A tryptophan, with its broad indole ring, stood out on one strand of the target, a bacterial DUF4160 domain-containing protein. The binder was a helical minibinder of 66 residues. Nothing was tested at the bench: all structures and effects on binding came from computation.

Target sequence: MDIGPQDRYIKCDIRPLGGRLAVWRTKCRGARIWINEVDHPPPHCHVLLRGQHLKVELWTLRVLKPRGMTLDPIMRACLKEHQEEMLRAWDRVRLLPGA

Starting binder: SDPLSEVFDRLEEILSEEEYDLLMKYLGENPEYEVLYDEVEEGKISVDEVVEIFKKIAKKVKAAAS

Predicted complex (target, then binder):
């Protein structure tokens, strides 16, 4: 029953060398959009657009961070087009402890 | 690995919510910093270096907003 030298504590490292991979990614309208293999709840994607990094909640497409930021309609449409695909990808995410 | 996620995770740990929000607004207004994202992914600059650059910007912008 002992897990031994492949102890799962290494898998809990938030910042592993060699890092996390995305379980899903795309580019859309100049944005890089991805879902990490290991991340915190709630379900969200990462968006890098014009120098800004956003976290967007997958069910509502509301910007979680930065606070008070609103998606422009074009980016919202991109995320909506991929929404179901992203939600399915989130089912493969390994969860870190939430806040 | 995803160095971009690491950069932003580190910044969220060391910046207040207001500092983070102000930093993102500033970066959106100053596109010359976008090259750093490609450079960190290519390994031309380290995560630590990008975090330090953005941390300094965030602190300066926060101080100016006060």
């Amino acid at each position: 029953m002992d897990i031994g030298p492949q102890d799962r504590y290494i898998k809990c490292d938030i910042r592993p060398l060699g890092g996390r991979l995305a379980v899903w990614r795309t580019k859309c309208r100049g944005a890089r959009i991805w879902i990490n293999e290991v991340d915190h709840p709630p379900p969200h994607c990462h968006v890098l657009l014009r120098g800004q990094h956003l976290k967007v909640e997958l069910w509502t497409l509301r910007v979680l961070k930065p606070r008070g930021m609103t998606l422009d309609p074009i980016m919202r449409a991109c995320l909506k087009e991929h929404q179901e695909e992203m939600l399915r990808a989130w089912d493969r995410v390994r969860l870190l402890p939430g806040a | 690995s995803d160095p971009l996620s690491e950069v932003f995770d580190r910044l969220e740990e060391i910046l207040s919510e207001e500092e983070y929000d102000l930093l993102m607004k500033y970066l959106g207004e100053n596109p010359e910093y976008e090259v750093l994202y490609d450079e960190v992914e290519e390994g031309k600059i380290s995560v630590d270096e990008v975090v330090e650059i953005f941390k300094k910007i965030a602190k300066k912008v926060k101080a100016a907003a006060s």

The starting design could not be placed on the target with confidence.

## Trial 1: position 17

With E17->Y, the binder's predicted association with the target deteriorated. The change replaced a carboxylate in its second helix with an aromatic ring. Neither version had a reliable pose, so no contacts explained the decline.

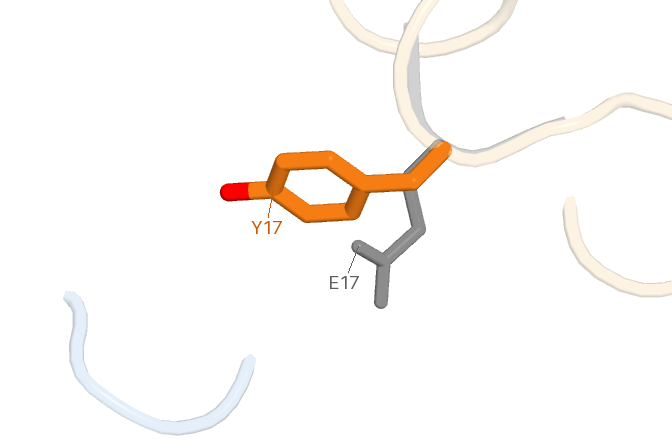
Binder change E17->Y, with no target residue near enough to draw; close-ups show old side chains in gray, new ones in orange and target residues in blue. In every panel, a dashed line is a polar contact in that particular model; a bond that most other predictions lack is treated as absent in the text.

## Trial 2: positions 21, 24 and 25

Together, D21->Y, M24->I and K25->T were predicted to hurt binding. They stripped two charges from the binder's second helix and added branched side chains. Placement remained uncertain, and no single change could be blamed.

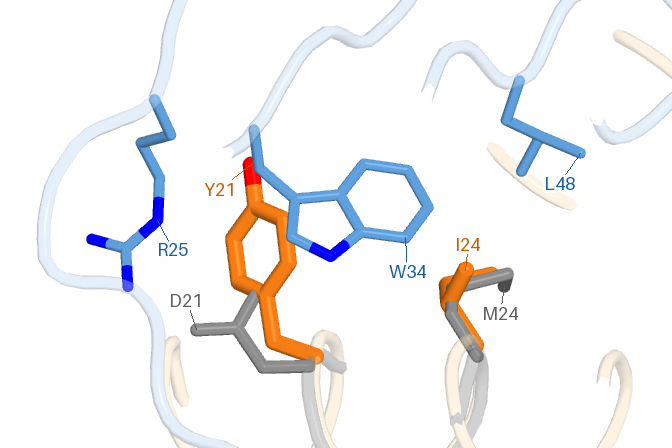
Binder changes D21->Y and M24->I, with target R25, W34 and L48.

## Trial 3: positions 2, 4 and 9

Given D2->Q, L4->I and D9->E, the binder was expected to bind more readily, and it became the running best. A credible pose now emerged. Binder Q2, in the opening loop, lay against target W34 and hydrogen-bonded through its backbone to target N36. In the first helix, I4 nestled against target W34 and L48, a natural setting for a hydrophobic side chain, while E9 sat near the like charge of target D39. The trial could not apportion the credit.

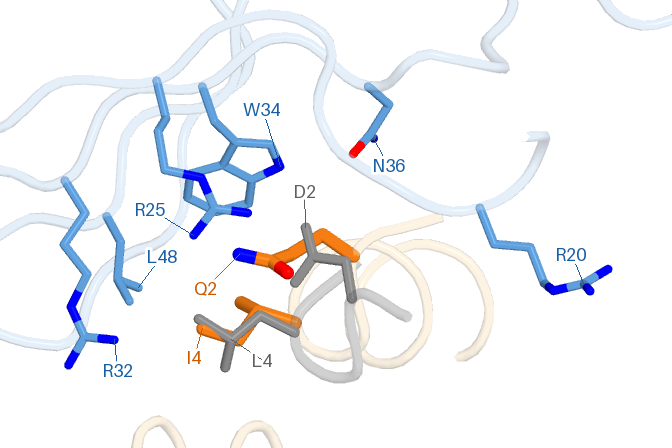
Binder changes D2->Q and L4->I, with target residues including W34, N36 and L48.

## Trial 4: glutamine at 8

F8->Q sharply weakened predicted affinity. In the binder's first helix, F8 had rested against H53 on a target strand. With a flexible polar amide in place of the ring, the pose became unreliable, suggesting that this contact helped seat the helix.

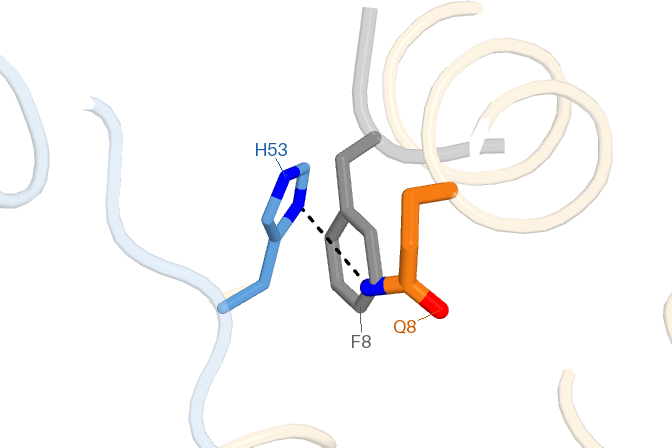
Binder change F8->Q, with target H53.

## Trial 5: methionine at 8

The F8->M variant fell far short of the running best in the prediction. Methionine kept the position hydrophobic, yet the binder could no longer be confidently placed. Packing against target H53 apparently needed more than a nonpolar chain.

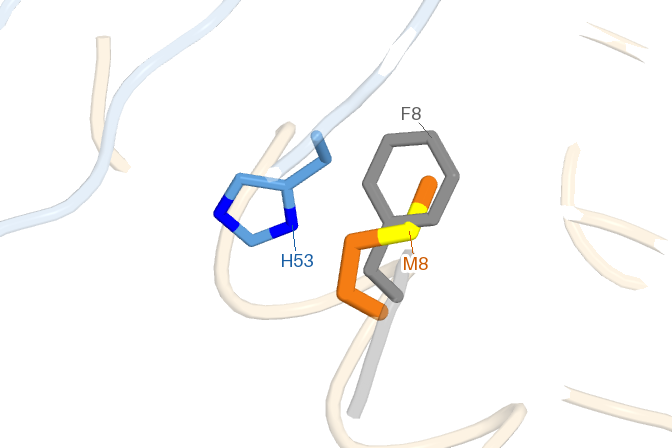
Binder change F8->M, with target H53.

## Trial 6: histidine at 8

With F8->H, the modelled association deteriorated badly, again leaving no dependable pose. Histidine offered target H53 a ring, but a smaller and more polar one. The three substitutions suggested that phenylalanine's size, flatness and hydrophobicity mattered together.

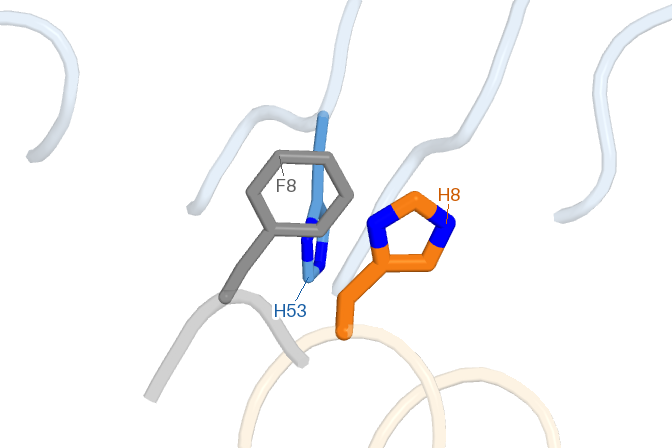
Binder change F8->H, with target H53.

## Trial 7: position 4

I4->V appeared to hurt predicted binding. Valine kept the branching of isoleucine but was one carbon shorter, and the pose became uncertain. The binder may have needed that extra reach to meet target W34 and L48.

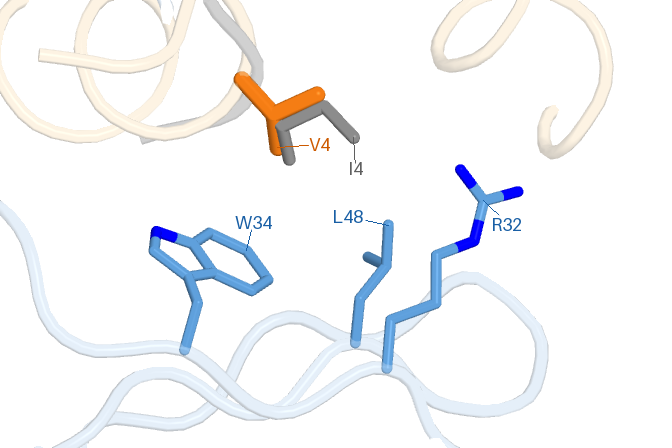
Binder change I4->V, with target R32, W34 and L48.

## Trial 8: position 12

Carrying E12->N, the binder was predicted to bind far less readily. E12, in its first helix, had formed a salt bridge with target K55 and lain alongside target K65. Asparagine, shorter and neutral, left no trustworthy pose, probably because those lysines favored a negative charge with some reach.

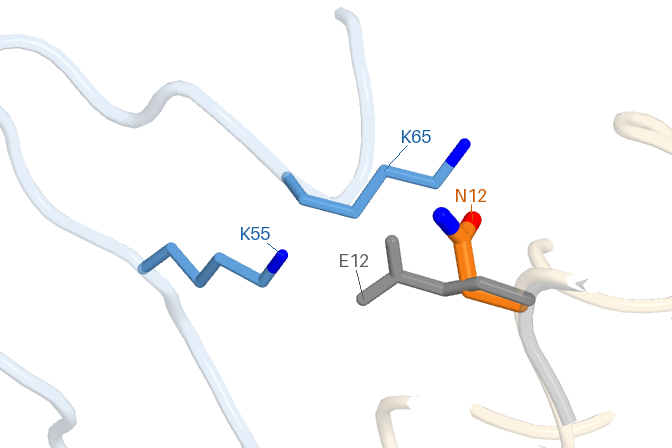
Binder change E12->N, with target K55 and K65.

## Trial 9: position 2

Q2->D improved predicted affinity and was carried forward, restoring the starting residue. Binder D2 kept the packing on target W34 and the backbone hydrogen bond to target N36. It added a hydrogen bond to W34, whose indole NH is a suitable donor for a carboxylate. Elsewhere, binder M24 came against target Q52. The gain in trial 3 therefore seemed to belong to I4, E9 or both.

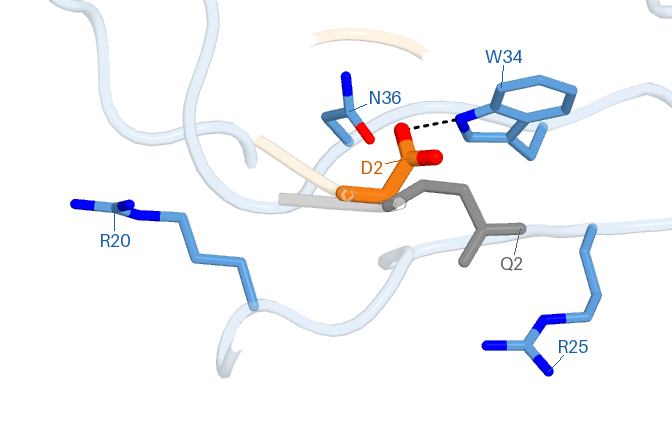
Binder change Q2->D, with target R20, R25, W34 and N36.

## Trial 10: isoleucine at 24

M24->I far outperformed the running best in the prediction and was kept. In the binder's second helix, methionine had packed against target Q52 and P66. Isoleucine did the same and added a backbone hydrogen bond to Q52, perhaps because its compact side chain let the helix settle closer. Binder D21 also gained contact with target P66, while binder E34 lost a hydrogen bond to the backbone of target G51.

The same change had been part of trial 2, where different companions and a different parent design had given no sign of its value.

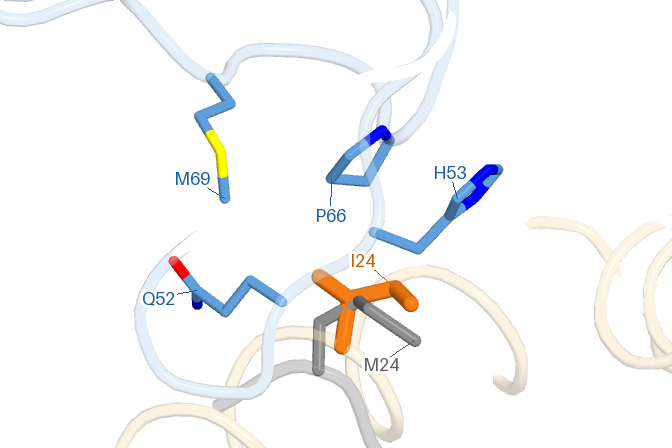
Binder change M24->I, with target Q52, H53, P66 and M69.

## Trial 11: position 38

With D38->Q, the predicted association improved, giving a new running best. D38, in the binder's third helix, had only grazed target R32, and glutamine made no lasting contact with the target. The contacts did not explain the gain, though glutamine generally suits a helix better than aspartate does.

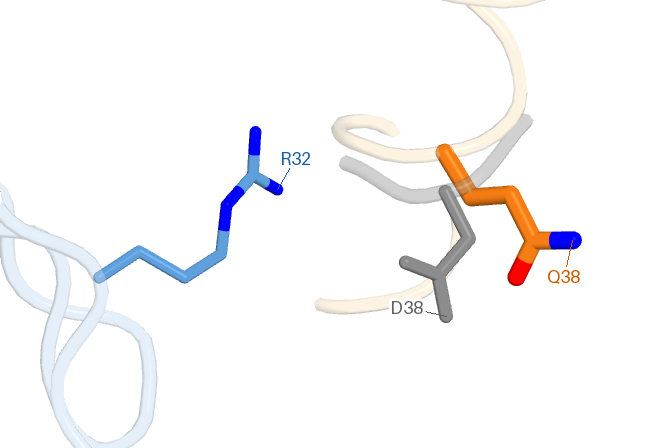
Binder change D38->Q, with target R32.

## Trial 12: positions 17, 24 and 27

E17->D, I24->H and L27->H were together predicted to hurt binding severely, and no reliable pose remained. All lay in the binder's second helix. E17 had formed salt bridges with target K65 and R67, I24 had fitted against target Q52 and P66, and L27 had just brushed target R50 and G51. The shorter acid or either polar ring could have been responsible.

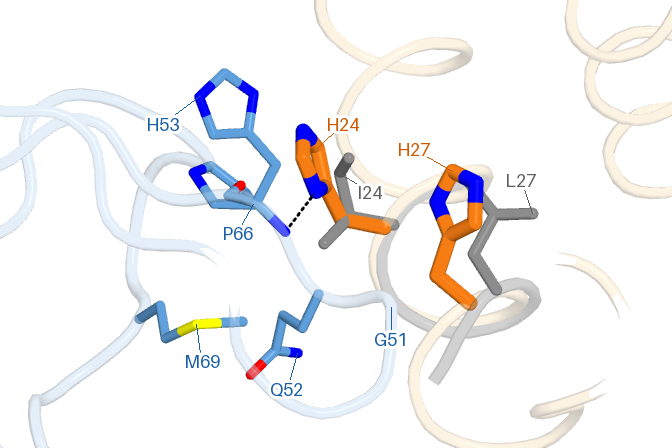
Binder changes I24->H and L27->H, with target residues including G51, Q52 and P66.

## Trial 13: positions 8, 27 and 34

Bearing F8->L, L27->R and E34->G, the binder was expected to bind much less readily, and its placement became uncertain. Leucine removed the ring that had met target H53. Arginine introduced a positive charge near target R50. Glycine removed the third-helix side chain that had lain against target R50 and G51, and may have loosened that helix. Each was a plausible cause, but none was isolated.

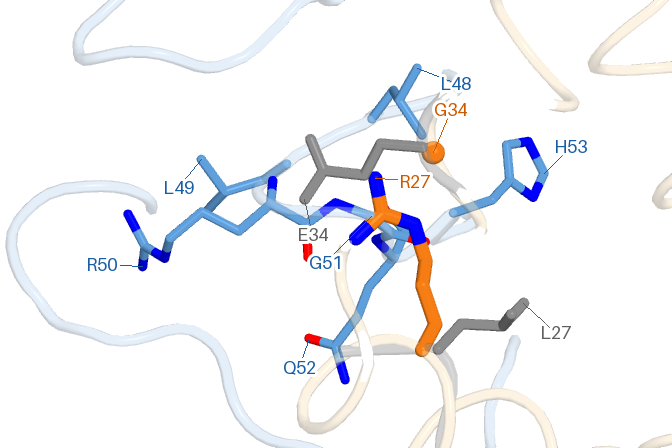
Binder changes L27->R and E34->G, with target residues including R50, G51 and H53.

## Trial 14: methionine at 24

I24->M greatly weakened predicted affinity. Binder M24 still packed against target Q52 and P66, but the backbone hydrogen bond to Q52 disappeared. This mirrored trial 10 and supported the inference that side-chain shape here governed how well the backbone could approach.

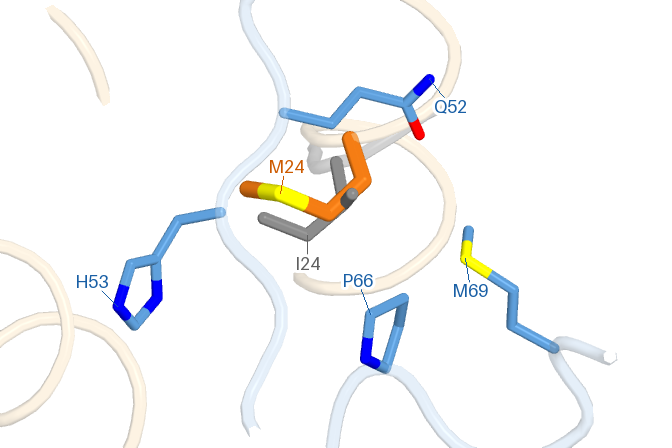
Binder change I24->M, with target Q52, H53, P66 and M69.

## Trial 15: histidine at 17

The E17->H variant was computed to perform far below the running best and had no convincing pose. Binder E17 had paired with K65 and R67 in a target loop, also packing along R67. A mostly neutral histidine could not supply those salt bridges. Charge was the likely requirement, consistent with the result for tyrosine in trial 1, although that design had no pose to inspect.

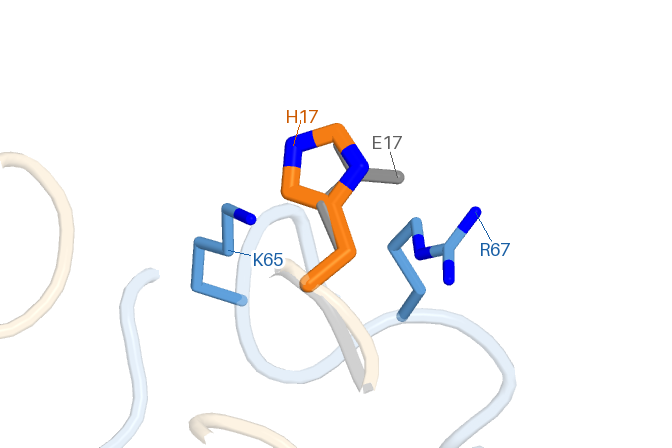
Binder change E17->H, with target K65 and R67.

## Trial 16: position 37

With Y37->Q, the modelled association deteriorated steeply and the pose lost its certainty. From the binder's third helix, Y37 had covered target L48 and G51 and hydrogen-bonded to the G51 backbone. Glutamine could also donate a hydrogen bond, but it probably could not replace the ring's reach and packing surface.

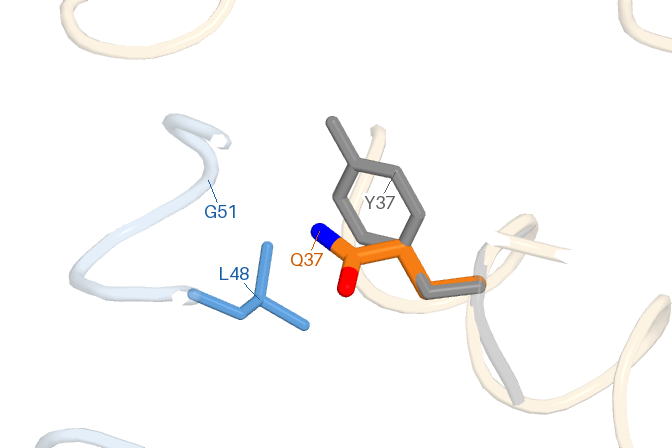
Binder change Y37->Q, with target L48 and G51.

## The resulting design

The overall best was the design from trial 11, carrying L4->I, D9->E, M24->I and D38->Q. It had a confidently modelled interface and was predicted to bind far better than the start.

Final binder: SDPISEVFERLEEILSEEEYDLLIKYLGENPEYEVLYQEVEEGKISVDEVVEIFKKIAKKVKAAAS

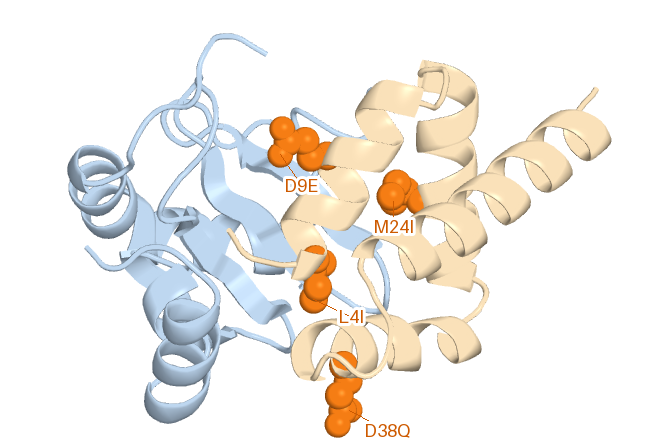
The whole final complex, with the target in pale blue, the binder in pale orange and side chains that differ from the start as orange spheres.

## What the target wants

Around target W34, the predictions favored aspartate over glutamine at binder position 2, and isoleucine over valine at 4. Both packed on the tryptophan in the final model, where binder S5 supplied the hydrogen bonds to target W34 and N36, and binder E9 hydrogen-bonded to target H40.

Three further binder positions appeared to depend on shape. The predictions favored phenylalanine at 8 against target H53, isoleucine at 24 against target Q52 and P66, and tyrosine at 37 over target L48 and G51.

The target's basic residues favored acidic partners, with binder E12 meeting K55 and binder E17 meeting K65 and R67. Binder D21 and E41 also formed salt bridges, with target R67 and R32 respectively, while binder Y20 packed on target K65 and P66, and binder E34 on target R50 and G51. None of those four was changed alone. Binder position 38 favored glutamine over aspartate without a steady contact.

The predictions argued against removing the charge at binder positions 12 or 17, giving up the phenylalanine at 8 or the tyrosine at 37, shortening the side chain at 4, and putting flexible methionine at 24.